Client: The target is a plasmid stabilization system protein from Photobacterium: MKETKLISLSTFENTTFDLIDYFSQWNDANKVIERVEKLIEQFESTVLDNPEMYPICQDIRELFGVANYRIFKSNGLKIVYRYDVSRRVVYAMLMLSDKQDMQKTLIDYCIVHK

The starting design is an 88-residue minibinder: DPLPPVDEDAVVDEVVRLLRYGSYRAAYEYAQEAVRRHSRGRSLKERIRRAYAWHREYQALVAAHAGRSPADVAEDAVRRLVEVVLAN

The predicted pose of the binder on its target:
Amino acid sequence: MKETKLISLSTFENTTFDLIDYFSQWNDANKVIERVEKLIEQFESTVLDNPEMYPICQDIRELFGVANYRIFKSNGLKIVYRYDVSRRVVYAMLMLSDKQDMQKTLIDYCIVHK
Amino acid sequence: DPLPPVDEDAVVDEVVRLLRYGSYRAAYEYAQEAVRRHSRGRSLKERIRRAYAWHREYQALVAAHAGRSPADVAEDAVRRLVEVVLAN
């Protein structure tokens, strides 16, 4: 049986770093890092078993007309990911807080997939 | 066939070369790719932790050279960063 792979994109890394740096201005940086790491661990432990369990990202559907992007949410943070069914690959695309504008972030990082 | 290990000396040399061309951004991006290669097979959590460690150390290096050319960054400073990040 073929295992599902998880690949993180540079946009995921960069948005994660920006989020940690931003929240660390007002919070203990170690606590922010722990919160982010816990979210990533929860995502990784669940998404590989069932990549389509989380809701389709409506913002991306509206902007670009595609339905293969999904959102994992926990504790005010979100991971936007894409699942390629034919290759069985999950691509982690963005890390966002609930306070961040999804559309602006997509434009800033130029995340468009055909 | 085993993948070749990450050559720390080669990473240092390329980072220094890119800094001498005046580009903190190009050097940063090259170094992050080296971290990704070094982190293959690790969990996503561990890969992000390592990439963030490099991100923070690189920001500190840039801040320490504020107002100076990237070309002025000493090779020894680059080597220490590469060794810290790739030692784990």

How does it sit?

Consultant: Every structure and binding outcome here is predicted, not measured. From the binder's third helix, Leu44, Ile48, Ala51 and Tyr52 cover a hydrophobic patch including target Phe12, Phe17, Ile20 and Ile40. Around it, binder Arg36 and Lys45 form salt bridges with target Glu13 and Glu41, respectively.

Client: The first round swaps in Ala51Gly and His55Tyr. Both old residues touch target Phe17, and the histidine hydrogen-bonds to target Asp21. Is this tolerated without loss of predicted affinity?

Consultant: Yes, and predicted affinity even improves, making this the reference, the design we build on. Gly51 only grazes target Phe17, while Tyr55 keeps the histidine's contacts and adds a hydrogen bond to target Asp18. Binder Tyr28 and Gln32 also engage target Asn14. Tyrosine's longer reach may help, though neither swap is isolated.

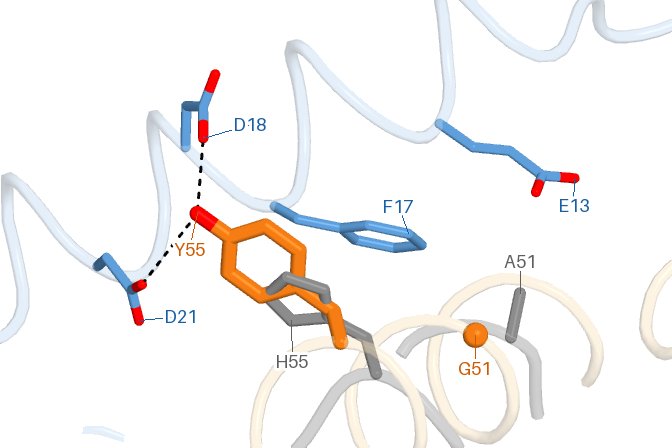
His55Tyr and Ala51Gly, old side chains gray and new orange, with target Glu13, Phe17, Asp18 and Asp21 in blue. Only one of the repeated predictions is pictured each time, with dashes for its possible hydrogen bonds; the text goes by what most predictions agree on, which may be fewer bonds.

Client: Binder Arg25 grazes target His113, as Gly51 does target Phe17. Do Arg25Thr and Gly51Pro improve modelled binding?

Consultant: No, a large predicted regression, with no reliable placement of the binder. Proline probably disrupts the third helix.

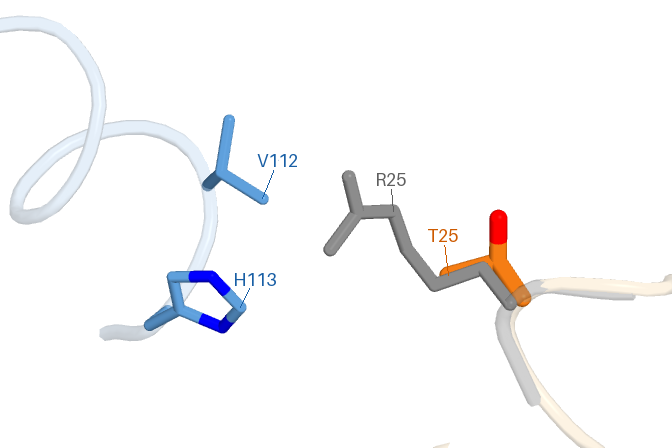
Arg25Thr, overlaid on the earlier pose, near target Val112 and His113.

Client: I only have budget for predicted gains. Do Pro2Ser, Gly51Ala, Tyr55Arg and Asp76Ala qualify? Only Tyr55 has substantial contacts, with target Phe17, Asp18 and Asp21.

Consultant: They don't; computed binding goes down. Ala51 and Arg55 touch target Phe17, and the arginine pairs with both aspartates, but binder Tyr28 and Gln32 release target Asn14. Salt bridges may not make up for an aromatic ring.

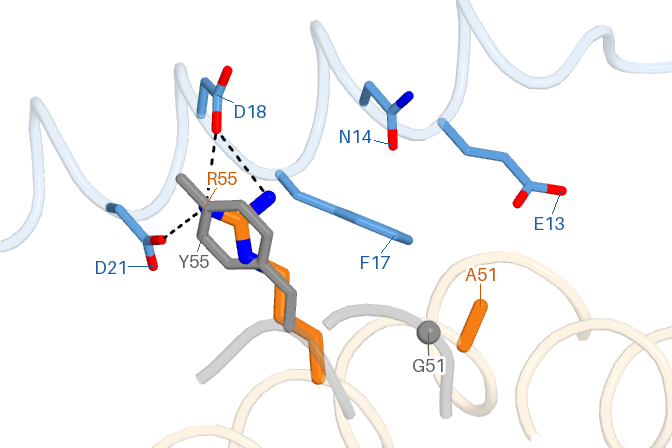
Tyr55Arg and Gly51Ala beside target Asn14, Phe17, Asp18 and Asp21.

Client: Rate His65Asn with Ala87Pro, at positions without lasting target contacts.

Consultant: Neutral, most likely, by prediction, so the reference stands. Neither new residue engages the target either, which may be why.

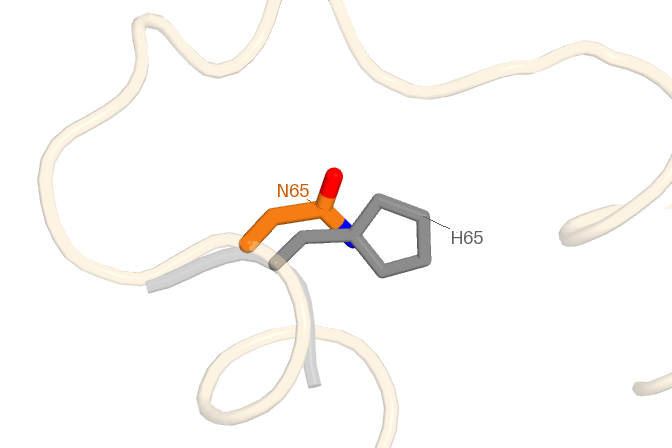
His65Asn, with no target residue nearby.

Client: Binder Arg36 holds target Ser8, Ser10 and Glu13; Tyr52 meets target Phe17, Ile20, Asp21 and Ile33. Are Arg36Tyr and Tyr52Leu tolerated?

Consultant: No, predicted affinity falls sharply, and no dependable pose emerges. Losing arginine's charge, tyrosine's broad packing or both could be responsible.

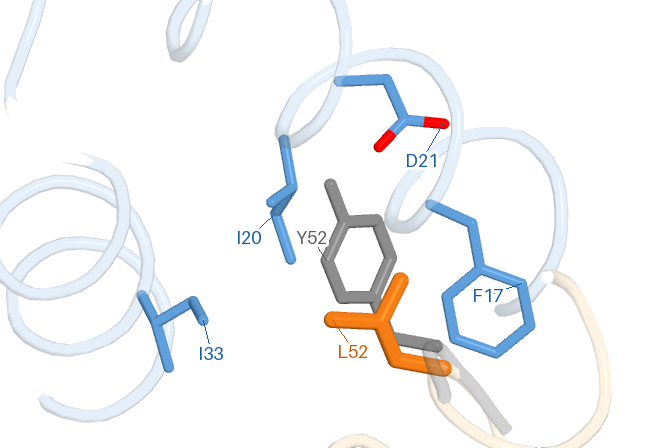
Tyr52Leu with target Phe17, Ile20, Asp21 and Ile33.

Client: Binder Lys45 and Arg56 form salt bridges with target Glu41 and Asp21, respectively. Are Lys45Glu and Arg56His an improvement?

Consultant: No, a severe regression in modelled binding. His56 loses contact, and Glu45 sits near target Glu41 and Glu44, where like charges probably repel.

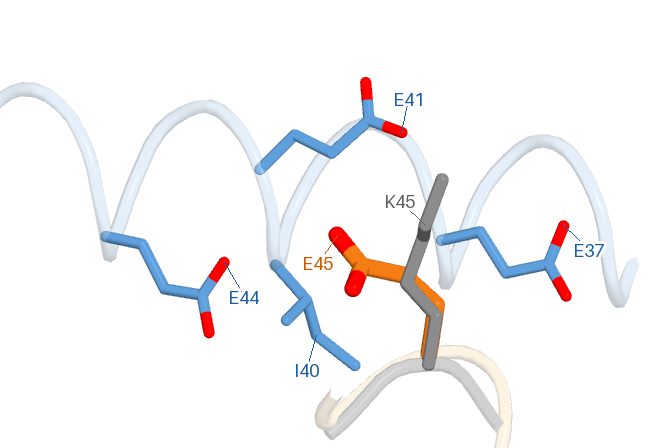
Lys45Glu among target Glu37, Ile40, Glu41 and Glu44.

Client: Do Glu8Arg and Asp76Ser qualify for my budget? Neither old residue steadily touches the target.

Consultant: They qualify; predicted binding goes up, and both join the reference. Neither makes lasting contact, though binder Gln32 gains a hydrogen bond to target Glu13. A less negative binder may suit this acidic surface.

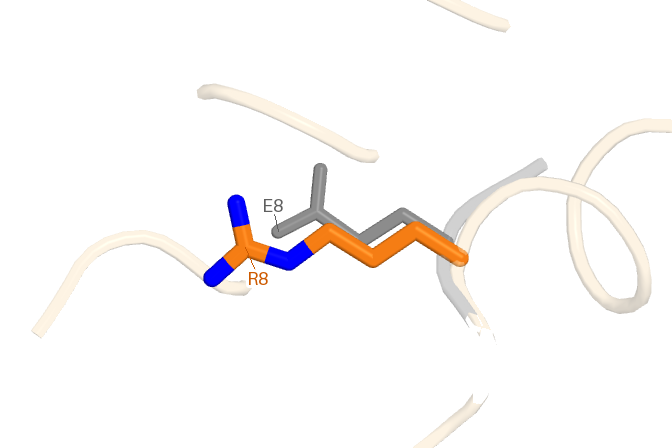
Glu8Arg, with no target residue in range.

Client: Rate Arg36Ala with Arg49Lys. Those arginines pair with target Glu13 and Glu37, respectively.

Consultant: Very harmful, most likely, to computed binding. Ala36 loses contact, and Lys49 scarcely reaches target Glu37. The missing salt bridges are a plausible cause; keeping the charge at 49 does not preserve its pairing.

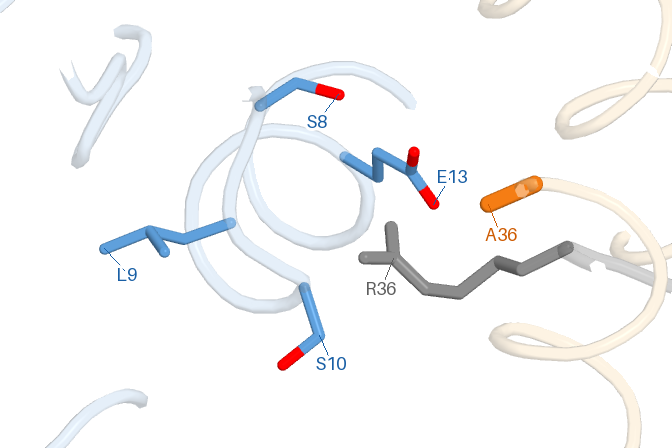
Arg36Ala beside target Ser8, Leu9, Ser10 and Glu13.

Client: Binder Ile48 nestles against target Phe12, Glu13, Thr16 and Phe17, while Arg49 pairs with target Glu37. Are Ile48Val and Arg49Leu tolerated?

Consultant: No, predicted affinity drops. Val48 touches target Phe12 and Ile40, and Leu49 rests on target Glu37 without a salt bridge. Both reduced packing and lost charge may contribute.

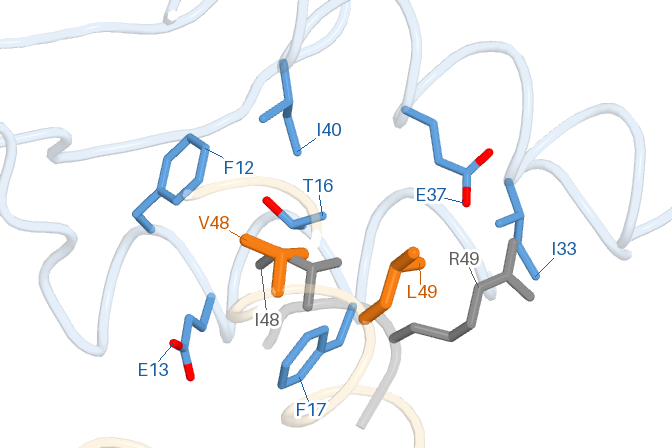
Ile48Val and Arg49Leu with target Phe12, Thr16, Phe17, Glu37 and Ile40.

Client: Binder Gln32 bonds to target Glu13 and Asn14, Arg36 and Arg49 hold their glutamates, and Tyr52 covers the hydrophobic patch. Are Gln32Thr, Arg36Leu, Arg49Tyr and Tyr52Phe an improvement?

Consultant: No, a large predicted regression, without a trustworthy pose. Removing so much polar anchoring probably matters, but no single swap can be blamed.

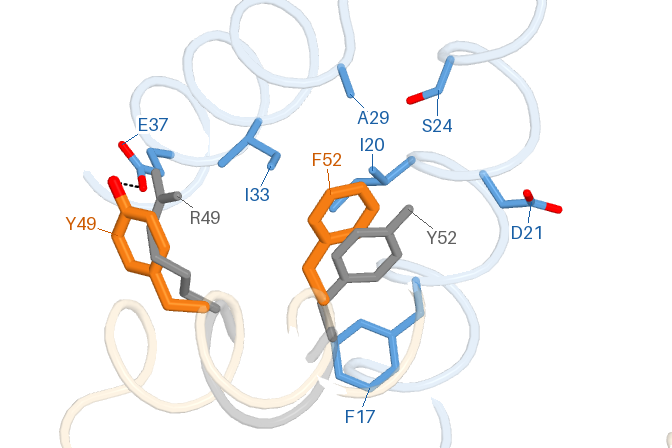
Tyr52Phe and Arg49Tyr with target Phe17, Ile20, Asp21, Ile33 and Glu37.

Client: Binder Tyr28 hydrogen-bonds to target Asn14, and Arg47 to target Ser8. Do Tyr28Ser and Arg47Gln earn a place in my budget?

Consultant: They don't; expected binding goes down. Ser28 loses contact and Gln47 only brushes target Ser8. The shorter side chains seemingly cannot span the gaps.

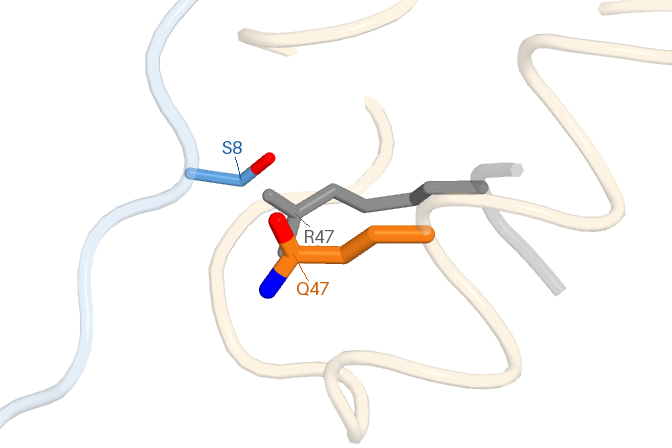
Arg47Gln next to target Ser8.

Client: Rate Arg25Glu with Tyr55Leu. Arg25 skims target Val112; Tyr55 engages target Phe17, Asp18 and Asp21.

Consultant: Harmful, most likely, to predicted binding. Glu25 has no lasting contact. Leu55 still touches target Phe17 but cannot hydrogen-bond to the aspartates, which may explain part of the decline.

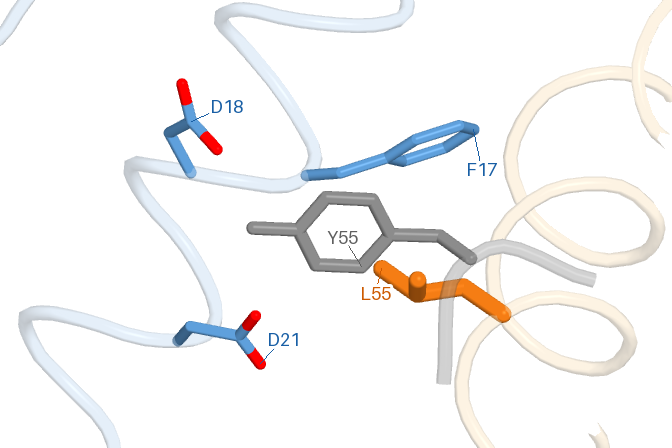
Tyr55Leu facing target Phe17, Asp18 and Asp21.

Client: Are Arg36Met and Ile48Pro tolerated? Arg36 pairs with target Glu13, and Ile48 lies against target Phe12, Thr16 and Phe17.

Consultant: No, much of the modelled affinity is lost. Met36 touches target Glu13 without charge pairing, and Pro48 shifts to target Val36, Glu37 and Ile40. Proline may also distort its helix.

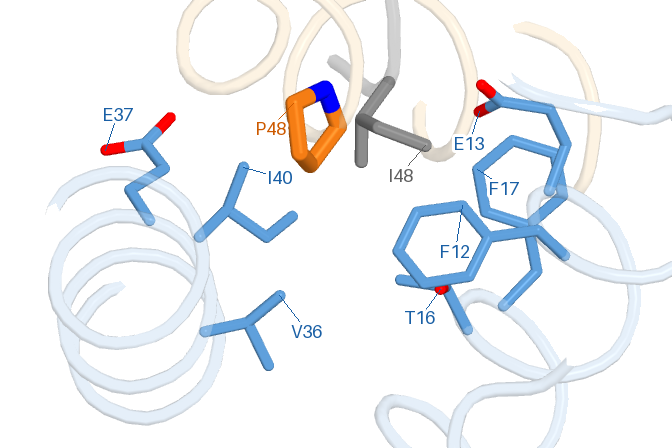
Ile48Pro amid target Phe12, Phe17, Val36, Glu37 and Ile40.

Client: Binder Gln32 bonds to target Glu13 and Asn14, and Arg47 to target Ser8. Are Gln32Lys and Arg47Thr an improvement?

Consultant: No, a steep predicted regression. Lys32 pairs with target Glu13 and bonds to target Ser10 and Asn14, yet Thr47 loses the bond to target Ser8, and binder Ile48 leaves target Thr16. Those losses may dominate, though the contacts don't fully explain the drop.

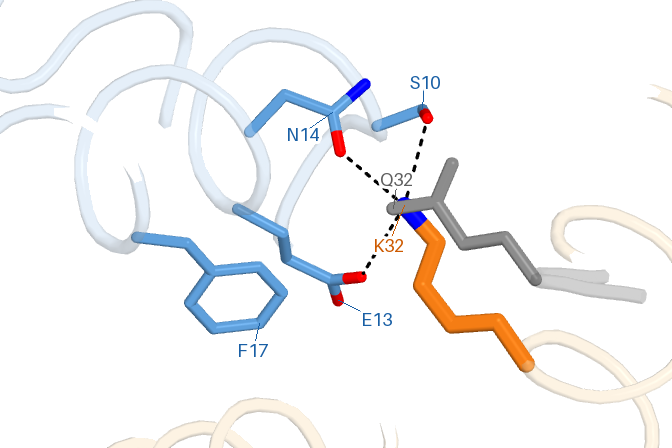
Gln32Lys with target Ser10, Glu13, Asn14 and Phe17.

Client: Pro4Val and Ala74Gln replace loop residues without steady target contacts. Do they qualify for funding?

Consultant: They qualify; computed binding goes up, so the reference takes both. Neither engages the target, and binder Gln32 loses its bond to target Glu13, so the contacts leave this gain unexplained.

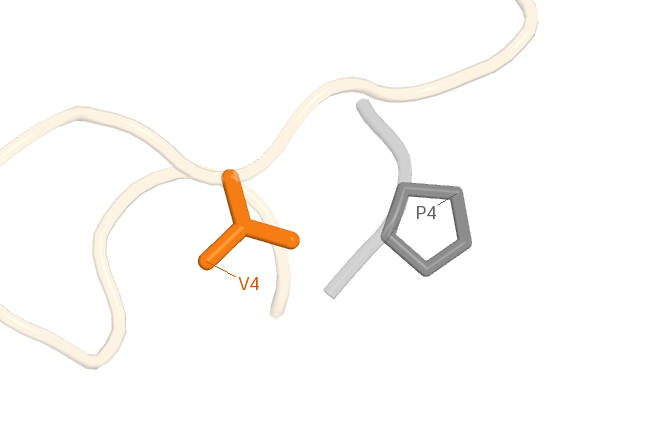
Pro4Val, with the old binder overlaid on the new pose and no target residue nearby.

Client: Rate Tyr28Gln with Tyr55Lys. Tyr28 holds target Asn14; Tyr55 meets target Phe17, Asp18 and Asp21.

Consultant: Very harmful, most likely, to expected binding. Gln28 loses contact, while Lys55 touches target Phe17 and pairs with both aspartates. As with arginine there, charge may be a poor substitute for tyrosine, though losing Tyr28 could matter too.

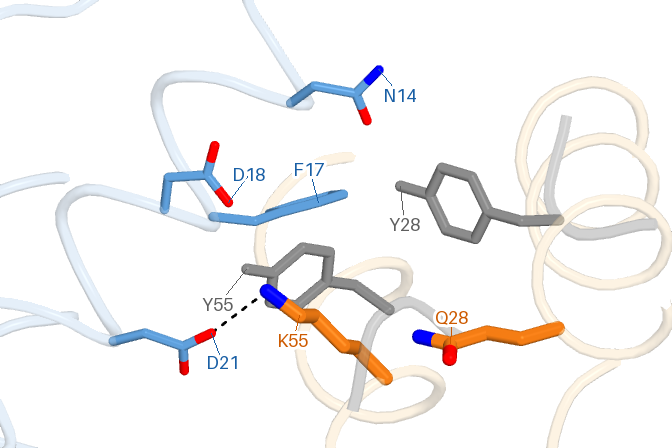
Tyr55Lys and Tyr28Gln with target Asn14, Phe17, Asp18 and Asp21.

Client: Are Asp1Ser, Ala53Val, Gln59Lys and His65Arg tolerated? None of the old residues steadily contacts the target in the reference.

Consultant: Yes, and predicted affinity even improves, so all are kept. Only Lys59 reaches the target, forming a salt bridge with its Asp21. That pairing and the more positive overall charge plausibly help.

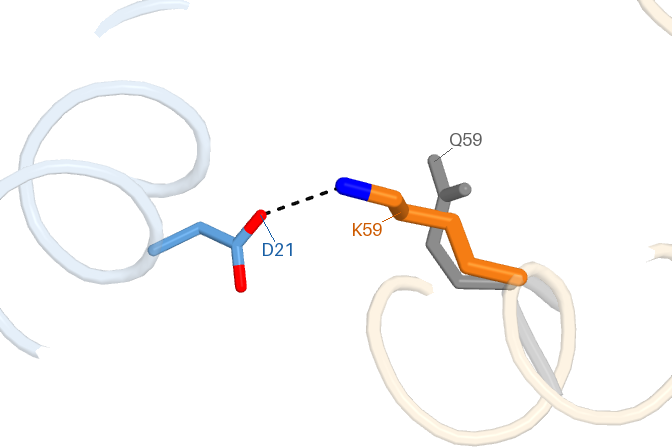
Gln59Lys beside target Asp21.

Client: Which design is best overall?

Consultant: This latest reference, predicted to bind far better than the start, with a confidently modelled interface. It carries Asp1Ser, Pro4Val, Glu8Arg, Ala51Gly, Ala53Val, His55Tyr, Gln59Lys, His65Arg, Ala74Gln and Asp76Ser.

Its sequence is: SPLVPVDRDAVVDEVVRLLRYGSYRAAYEYAQEAVRRHSRGRSLKERIRRGYVWYREYKALVAARAGRSPADVQESAVRRLVEVVLAN

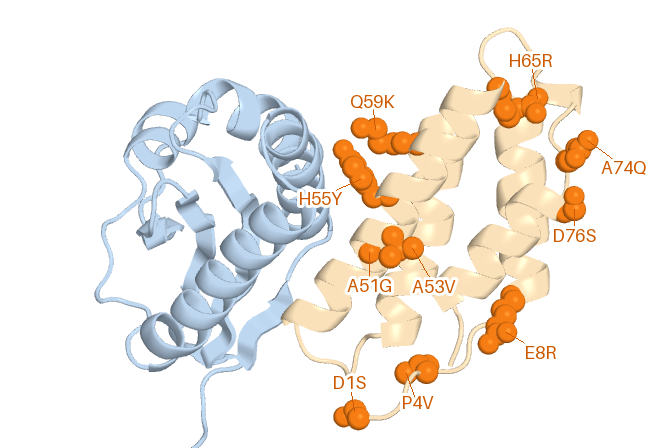
The final complex, target pale blue and binder pale orange, with changed side chains as orange spheres.

Client: What does this target want from a binder?

Consultant: The swaps come in groups, so individual roles are inferred, but the predictions favor a hydrophobic center ringed by positive charge. In the center, binder Leu44, Ile48 and Tyr52 supply bulky side chains for target Ile40, Phe17, Ile20 and Ile33. Tyrosines at 28 and 55 combine packing with hydrogen bonds to target Asn14 and Asp18, and Gln32 also bonds to that asparagine.

At the rim, long basic side chains suit the target's acids: binder Arg36 and Arg47 for its Glu13, Lys45 for its Glu41, Arg49 for its Glu37 and Lys59 for its Asp21.

The predictions disfavor proline in the third helix, acids facing that rim, shortening those arginines, and trading away the interface tyrosines, even for new salt bridges.